# Reviewing a minibinder interface on a Vibrio STAS domain

The target, a STAS domain-containing protein from Vibrio, poses a problem of mixed chemistry. Its largely helical site sets aromatic and aliphatic side chains beside basic residues and exposed backbone. A binder must cover nonpolar surface while compensating the polar groups it takes away from water.

Target sequence: MLTPHQTAEQLMLKLDGELTIYEARNLFEQLTPFVSHSEKIAIELSQVTALDSSCVQVLMAFKKARIEQGCELIHHSEVVVDVLGKLGLVGWFHDPIVLSSSQ

Starting binder, 64 residues: SSKKVEKMRKKMRKLFDKILVNPDEVTEKDMKDFRKFMKEFKKEFPEIPDLNLDFFLELVLKLQ

The predicted pose of the binder on its target:
């Protein structure tokens, strides 16, 4: 479940429940309209109860698509920390994506 | 610290970077090699969640 909350400073996208292979395409479709949002986006993860690699890949694709406007993950639940840690991706989501245009 | 784990994670990140930065340059041979690597990575570290790199490429291409 994705629930948008507009604050004074940014758009927050709250994710809750199980984020597994069965939700991955729906999560992707729910996030797609926000790719062009002008403000920085925070994805809030405190209510995520399960996470698998398919939804991690959705979040990676979304963050890459938002390279110019910005996207951060906040308030990771224990399961999110565990899964991202096992994949070695905590730093990847924290750091800005650097584009290489060399040909 | 485990040098083997860190080396494999670095290679995984390089595969991700190719898909993320240059998705149009990813060949079928690249994907075959990526899948072979991910199978070996999972066997060595079974606690690591499975990855579907074909799905990942699909997502990245749809949003570019």
């Amino acid at each position: 479940m994705l629930t948008p909350h507009q604050t004074a400073e940014q758009l927050m996208l709250k994710l809750d429940g199980e984020l597994t292979i069965y939700e991955a395409r729906n999560l992707f479709e729910q996030l797609t309209p926000f790719v062009s949002h002008s403000e920085k986006i925070a994805i809030e993860l405190s209510q995520v109860t399960a996470l698998d690699s398919s939804c991690v890949q959705v979040l990676m694709a979304f963050k890459k698509a938002r390279i110019e406007q910005g996207c951060e993950l906040i308030h990771h639940s224990e399961v999110v920390v565990d899964v991202l840690g096992k994949l070695g991706l905590v730093g990847w989501f924290h750091d800005p994506i650097v584009l290489s245009s060399s040909q | 610290s485990s040098k083997k784990v860190e080396k494999m994670r670095k290679k995984m990140r390089k595969l991700f970077d190719k898909i993320l930065v240059n998705p149009d340059e990813v060949t079928e041979k690249d994907m075959k090699d990526f899948r072979k690597f991910m199978k070996e990575f999972k066997k060595e570290f079974p606690e690591i969640p499975d990855l579907n790199l074909d799905f990942f490429l699909e997502l990245v291409l749809k949003l570019q």

All structures and outcomes here are predictions from a structural model, plausible but not verified by measurement. Each round edits the incumbent, the best binder so far, and its edits carry forward only if the variant improves on it.

## Round 1: R9->M/F56->I

On this prediction, R9->M/F56->I would make binding much weaker. In the incumbent, binder R9 hydrogen-bonds to the backbone of target G85 and K86, while binder F56 rests against target Q57 and M60. The variant cannot be placed reliably. Methionine cannot supply those bonds and isoleucine offers less surface than a ring, so either edit could be responsible.

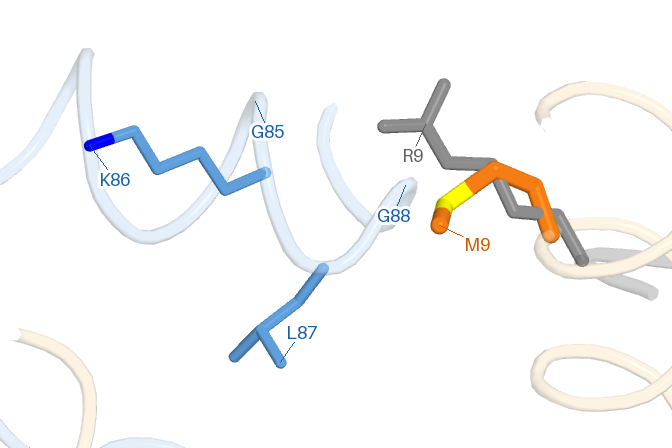
Binder R9->M is shown with the old side chain gray, the new one orange, and target G85, K86, L87 and G88 blue. Throughout, dashed lines are the polar contacts of just the one model drawn; a bond that most other predictions lack is treated as absent in the text.

## Round 2: F55->Y

In terms of predicted binding, F55->Y is a step backward from the incumbent. Binder F55, on helix 3, sits among target A24, R25, S54 and V58. Tyrosine instead meets target S54 and Q57, and the salt bridge from binder E58 to target R25 disappears. The hydroxyl probably forces a shift that new contacts elsewhere do not repay.

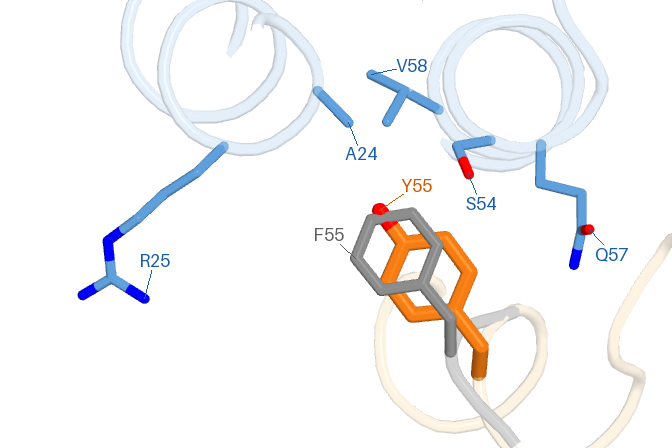
Binder F55->Y is shown with target A24, R25, S54, Q57 and V58.

## Round 3: E47->F/I48->L/K62->F

Were the binder to take on E47->F/I48->L/K62->F, the expected result would be a large loss of binding. Binder loop residues E47 and I48 originally contact target K86, and binder K62 lies against target F28, near the like charge of target R25. Although that repulsion is removed, no dependable complex emerges. Losing the acid beside target K86 may contribute, but the edits cannot be separated.

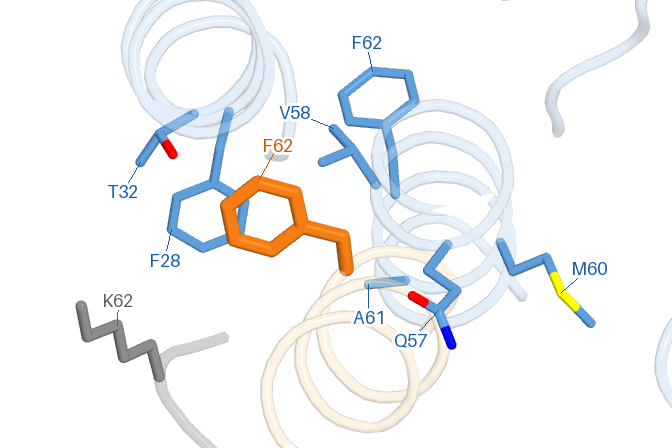
Binder K62->F is overlaid on the incumbent's pose near target F28, T32 and A61.

## Round 4: I48->F

With I48->F, the computed affinity for the target rises sharply, and the variant becomes the incumbent. This loop position moves its contact from target K86 to L87, which binder R9 now also reaches. The larger ring probably covers the nonpolar leucine well enough to outweigh binder L51 leaving target S53 and Q57.

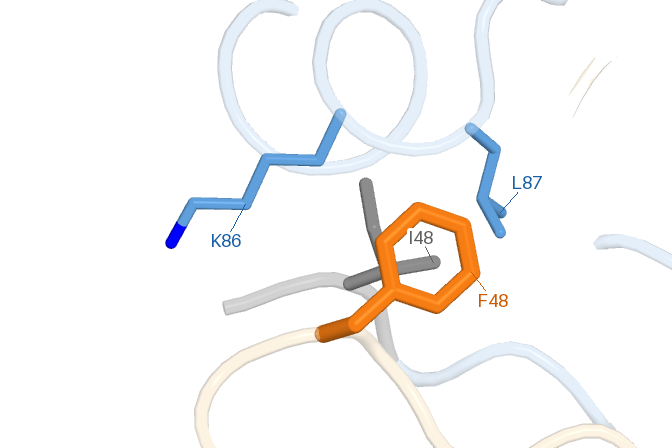
Binder I48->F is shown beside target K86 and L87.

## Round 5: F16->I/D17->K/L63->V

The modelled complex bearing F16->I/D17->K/L63->V is likely far looser than the incumbent's. Beforehand, binder F16 covers target M60 and L89, binder D17 grazes target W92, and binder L63 meets target F28, A61 and A65. The variant's placement is uncertain. Shrinking nonpolar side chains on both contacting helices is a plausible cause, though no edit is isolated.

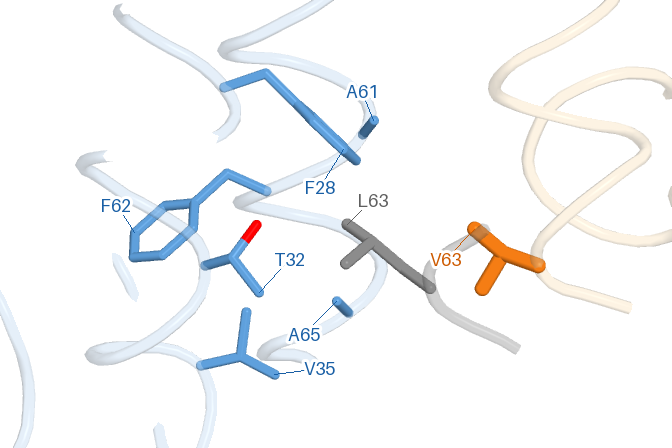
Binder L63->V is overlaid on the incumbent's pose near target F28, A61 and A65.

## Round 6: L63->F

The prediction flags L63->F as probably looser than the incumbent. The ring keeps leucine's contacts with target F28, A61 and A65 and extends to T32, V35 and F62. These contacts do not explain the loss, though the added bulk may fit with some strain.

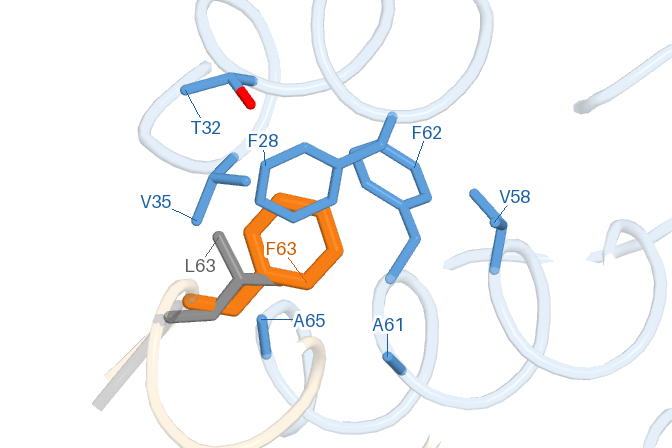
Binder L63->F is shown among target F28, T32, V35, A61, F62 and A65.

## Round 7: D17->P

On this prediction, D17->P would weaken binding greatly. Binder D17 only brushes target W92, yet the variant has no reliable bound arrangement. Proline lacks the backbone hydrogen a helix uses for bonding, so it probably distorts helix 1 and displaces binder F16 and L20.

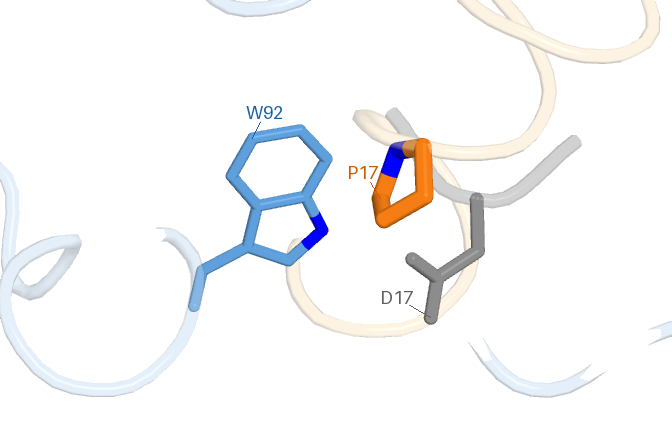
Binder D17->P is overlaid on the incumbent's pose near target W92.

## Round 8: M12->L/F55->L

For modelled binding, M12->L/F55->L is a step down from the incumbent. Binder M12 lies against target L87 and L89, whereas leucine just reaches L87. Binder L55 only skims target I21, A24, R25 and S54, and loses the ring's contact with V58. Thinner packing at either position could explain the decline.

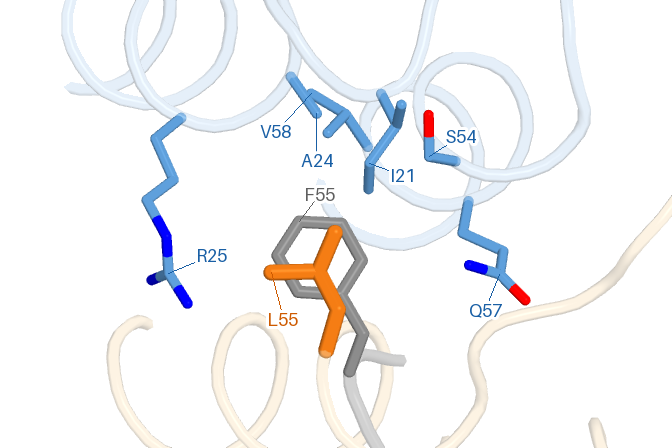
Binder F55->L is shown with target I21, A24, R25, S54 and V58.

## Round 9: F48->Y

Were the binder to adopt F48->Y, the predicted result would be a loss of binding. Tyrosine retains target L87 and hydrogen-bonds to the backbone of target K86, while binder R13 gains a bond to the backbone of target G88. The contacts alone suggest no penalty, but stripping water from the hydroxyl may cost more than these bonds return.

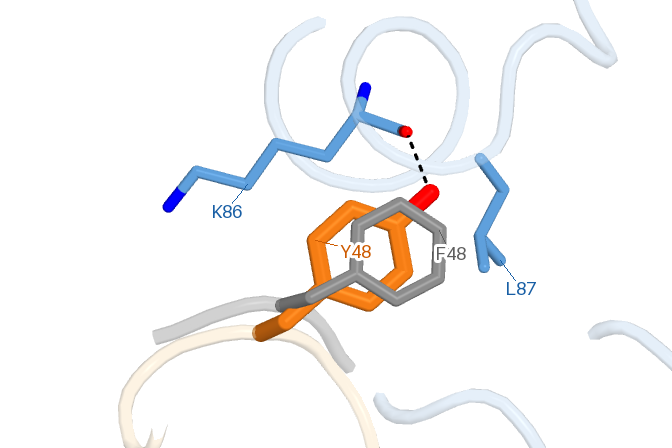
Binder F48->Y is shown beside target K86 and L87.

## Round 10: R13->M

With R13->M, the expected affinity stays about where it was, so arginine remains. This helix 1 position exchanges contact with target W92 for contact with target L89, apparently an even trade.

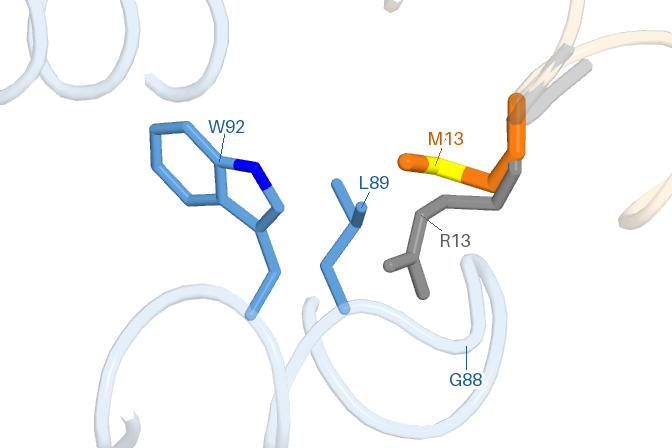
Binder R13->M is shown with target G88, L89 and W92.

## Round 11: D50->S

The computed complex bearing D50->S is likely about as tight as the incumbent's. Either residue makes a backbone hydrogen bond to target S53, which suggests that the loop's main chain matters more here than its side chain.

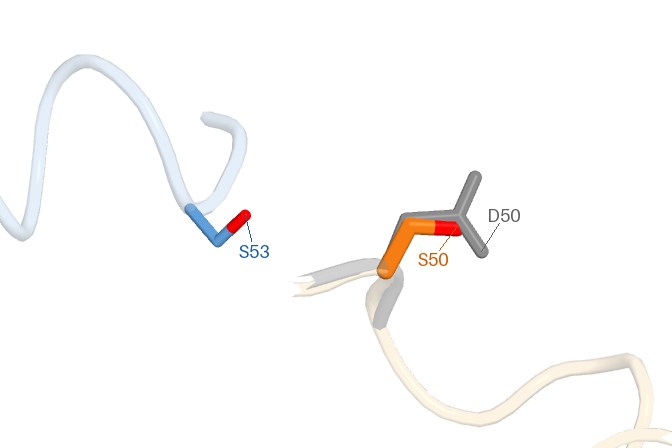
Binder D50->S is shown beside target S53.

## Round 12: M12->F/N22->S

The model flags M12->F/N22->S as probably much looser than the incumbent. Binder F12 keeps target L89 but loses L87, while loop position 22 has no lasting target contact before or after. A rigid ring may fit poorly where methionine can bend, although an effect of N22->S on the binder's fold cannot be excluded.

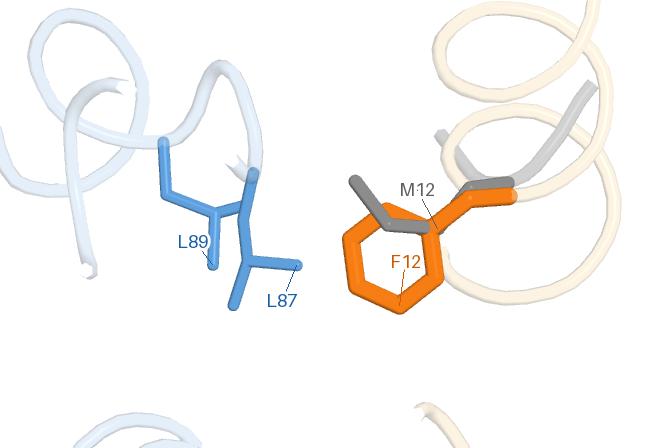
Binder M12->F is shown with target L87 and L89.

## Round 13: N52->H/V60->W

As predicted, N52->H/V60->W would make binding far weaker. In the incumbent, binder N52 and V60 lightly touch target Q57 and A61, respectively. The variant yields no trustworthy placement. Tryptophan may crowd the interface, or histidine may disturb the turn into helix 3.

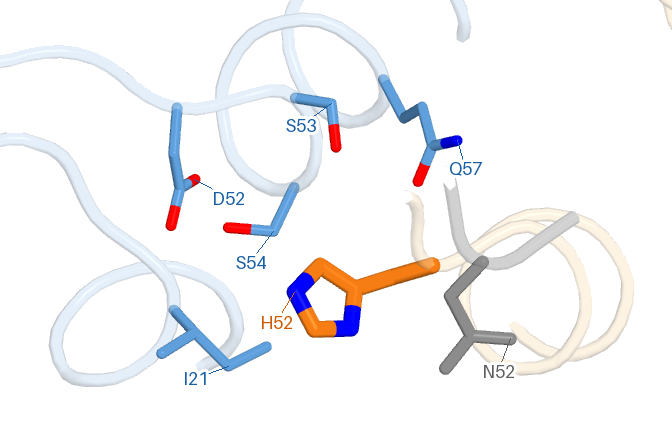
Binder N52->H is overlaid on the incumbent's pose near target S53, S54 and Q57.

## Round 14: M12->L/F37->D/L53->P

In terms of computed binding, M12->L/F37->D/L53->P is an improvement, and all three edits carry forward. Binder L12 touches target L87 and L89 more lightly than methionine, position 37 stays clear of the target, and position 53 gives up a faint contact with target Q57.

The new contacts lie elsewhere: binder F16, F48 and L51 gain target Q57, K86 and S53, respectively. The binder may settle differently, though no single edit can be credited. Unlike the proline at position 17, binder P53 begins a helix, where proline is usually tolerated.

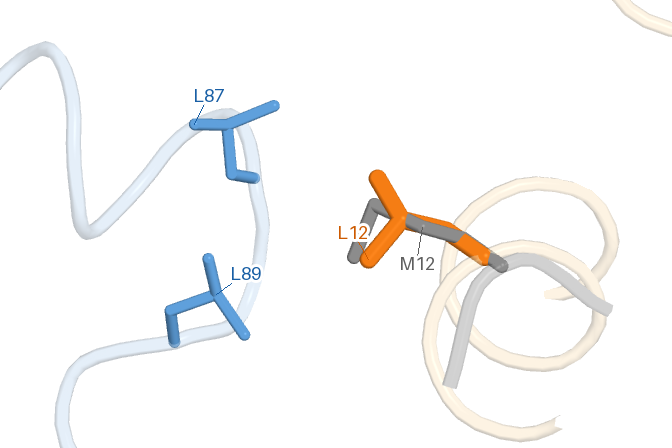
Binder M12->L is shown with target L87 and L89.

## Round 15: L59->V

Were the binder to take on L59->V, the modelled result would be a large loss of binding. Binder L59 spans target F28, Q57 and V58. Valine loses Q57, and binder F56 also parts from target A61. The shorter, beta-branched side chain probably underfills this space and suits helix 3 less well.

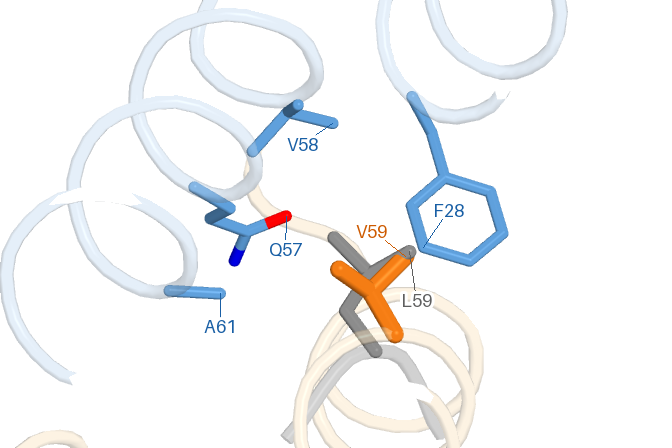
Binder L59->V is shown with target F28, Q57, V58 and A61.

## Round 16: D17->K/L51->V

With D17->K/L51->V, the predicted affinity rises, giving a new incumbent. Binder K17 reaches target L99, whereas aspartate only grazes target W92. Binder V51 trades leucine's packing against target S53 and L87 for light contact with these and Q57. Binder L12 settles onto target L89, and binder R13 leaves target W92 to hydrogen-bond with the backbone of target G88. Helix 1 may thus sit better against the target's loops, through either edit or both.

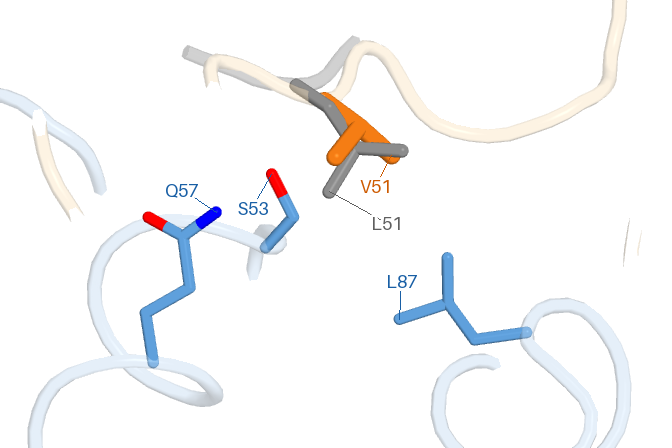
Binder L51->V is shown with target S53, Q57 and L87.

## Round 17: R9->I/V51->A/F56->S

The complex bearing R9->I/V51->A/F56->S is expected to be far looser than the incumbent's, and its geometry is unresolved. Isoleucine cannot reproduce binder R9's bonds to target G85 and K86, alanine shortens an already light contact, and serine removes the ring covering target Q57, M60 and A61. As in round 1, positions 9 and 56 change together, so their shares are unknown.

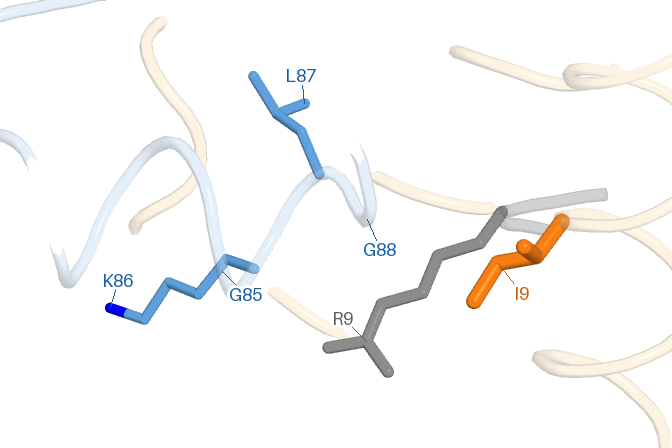
Binder R9->I is overlaid on the incumbent's pose near target G85, K86, L87 and G88.

## Round 18: E6->D/K17->S/D50->R

The prediction flags E6->D/K17->S/D50->R as probably indistinguishable from the incumbent. Binder position 6 loses a faint touch on target S101 and S102, and position 17 loses target L99. Binder R50 preserves the backbone bond to target S53 despite the charge reversal. Unless effects cancel, the lost contacts contribute little.

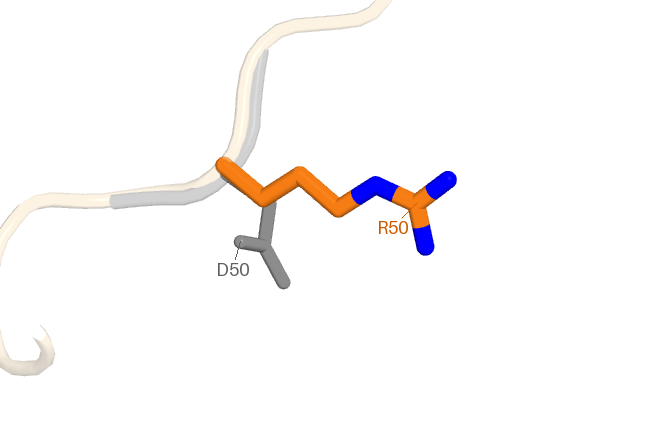
Binder D50->R is shown with no target residue close enough to draw.

## Round 19: K10->L

On this prediction, K10->L would leave binding essentially unchanged. Binder K10 rests on target S101, while leucine finds no stable partner, and binder K17 also leaves target L99. Contacts with the target's C-terminal tail again seem dispensable.

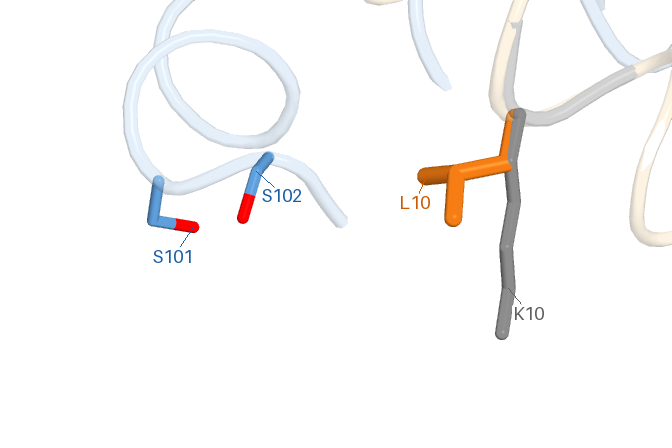
Binder K10->L is shown near target S101 and S102.

## The resulting design

The best design comes from round 16 and carries M12->L/D17->K/F37->D/I48->F/L51->V/L53->P. It is predicted to bind far better than the start, with a confidently modelled interface.

Final sequence: SSKKVEKMRKKLRKLFKKILVNPDEVTEKDMKDFRKDMKEFKKEFPEFPDVNPDFFLELVLKLQ

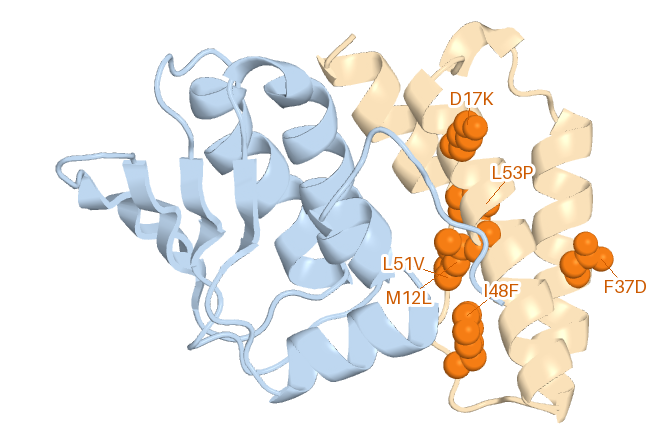
The final complex is shown with the target pale blue, the binder pale orange, and side chains that differ from the start as orange spheres.

## What this target wants from a binder

The predictions favor closely fitted nonpolar side chains in two regions. Around target K86, L87 and L89, they prefer phenylalanine at binder position 48 over isoleucine or tyrosine, and accept methionine or, alongside other edits, leucine at 12. Binder R9 supplies hydrogen bonds to the neighboring target backbone.

Across the target helices bearing F28, Q57 and A61, they favor phenylalanine at binder position 55 and leucine at 59 and 63, each supported by a single edit. Binder F16 and F56 cover target M60 and look worth keeping, although, like R9, they change only in combinations. Binder E58 pairs with target R25 and binder L20 meets target K64 and W92, but neither is varied.

Binder positions 10, 13 and 50 appear tolerant, with 50 bonding through its backbone. The predictions argue against hydroxyls on the rings at 48 and 55, a shorter side chain at 59, an aromatic ring at 63, and proline at 17 in helix 1.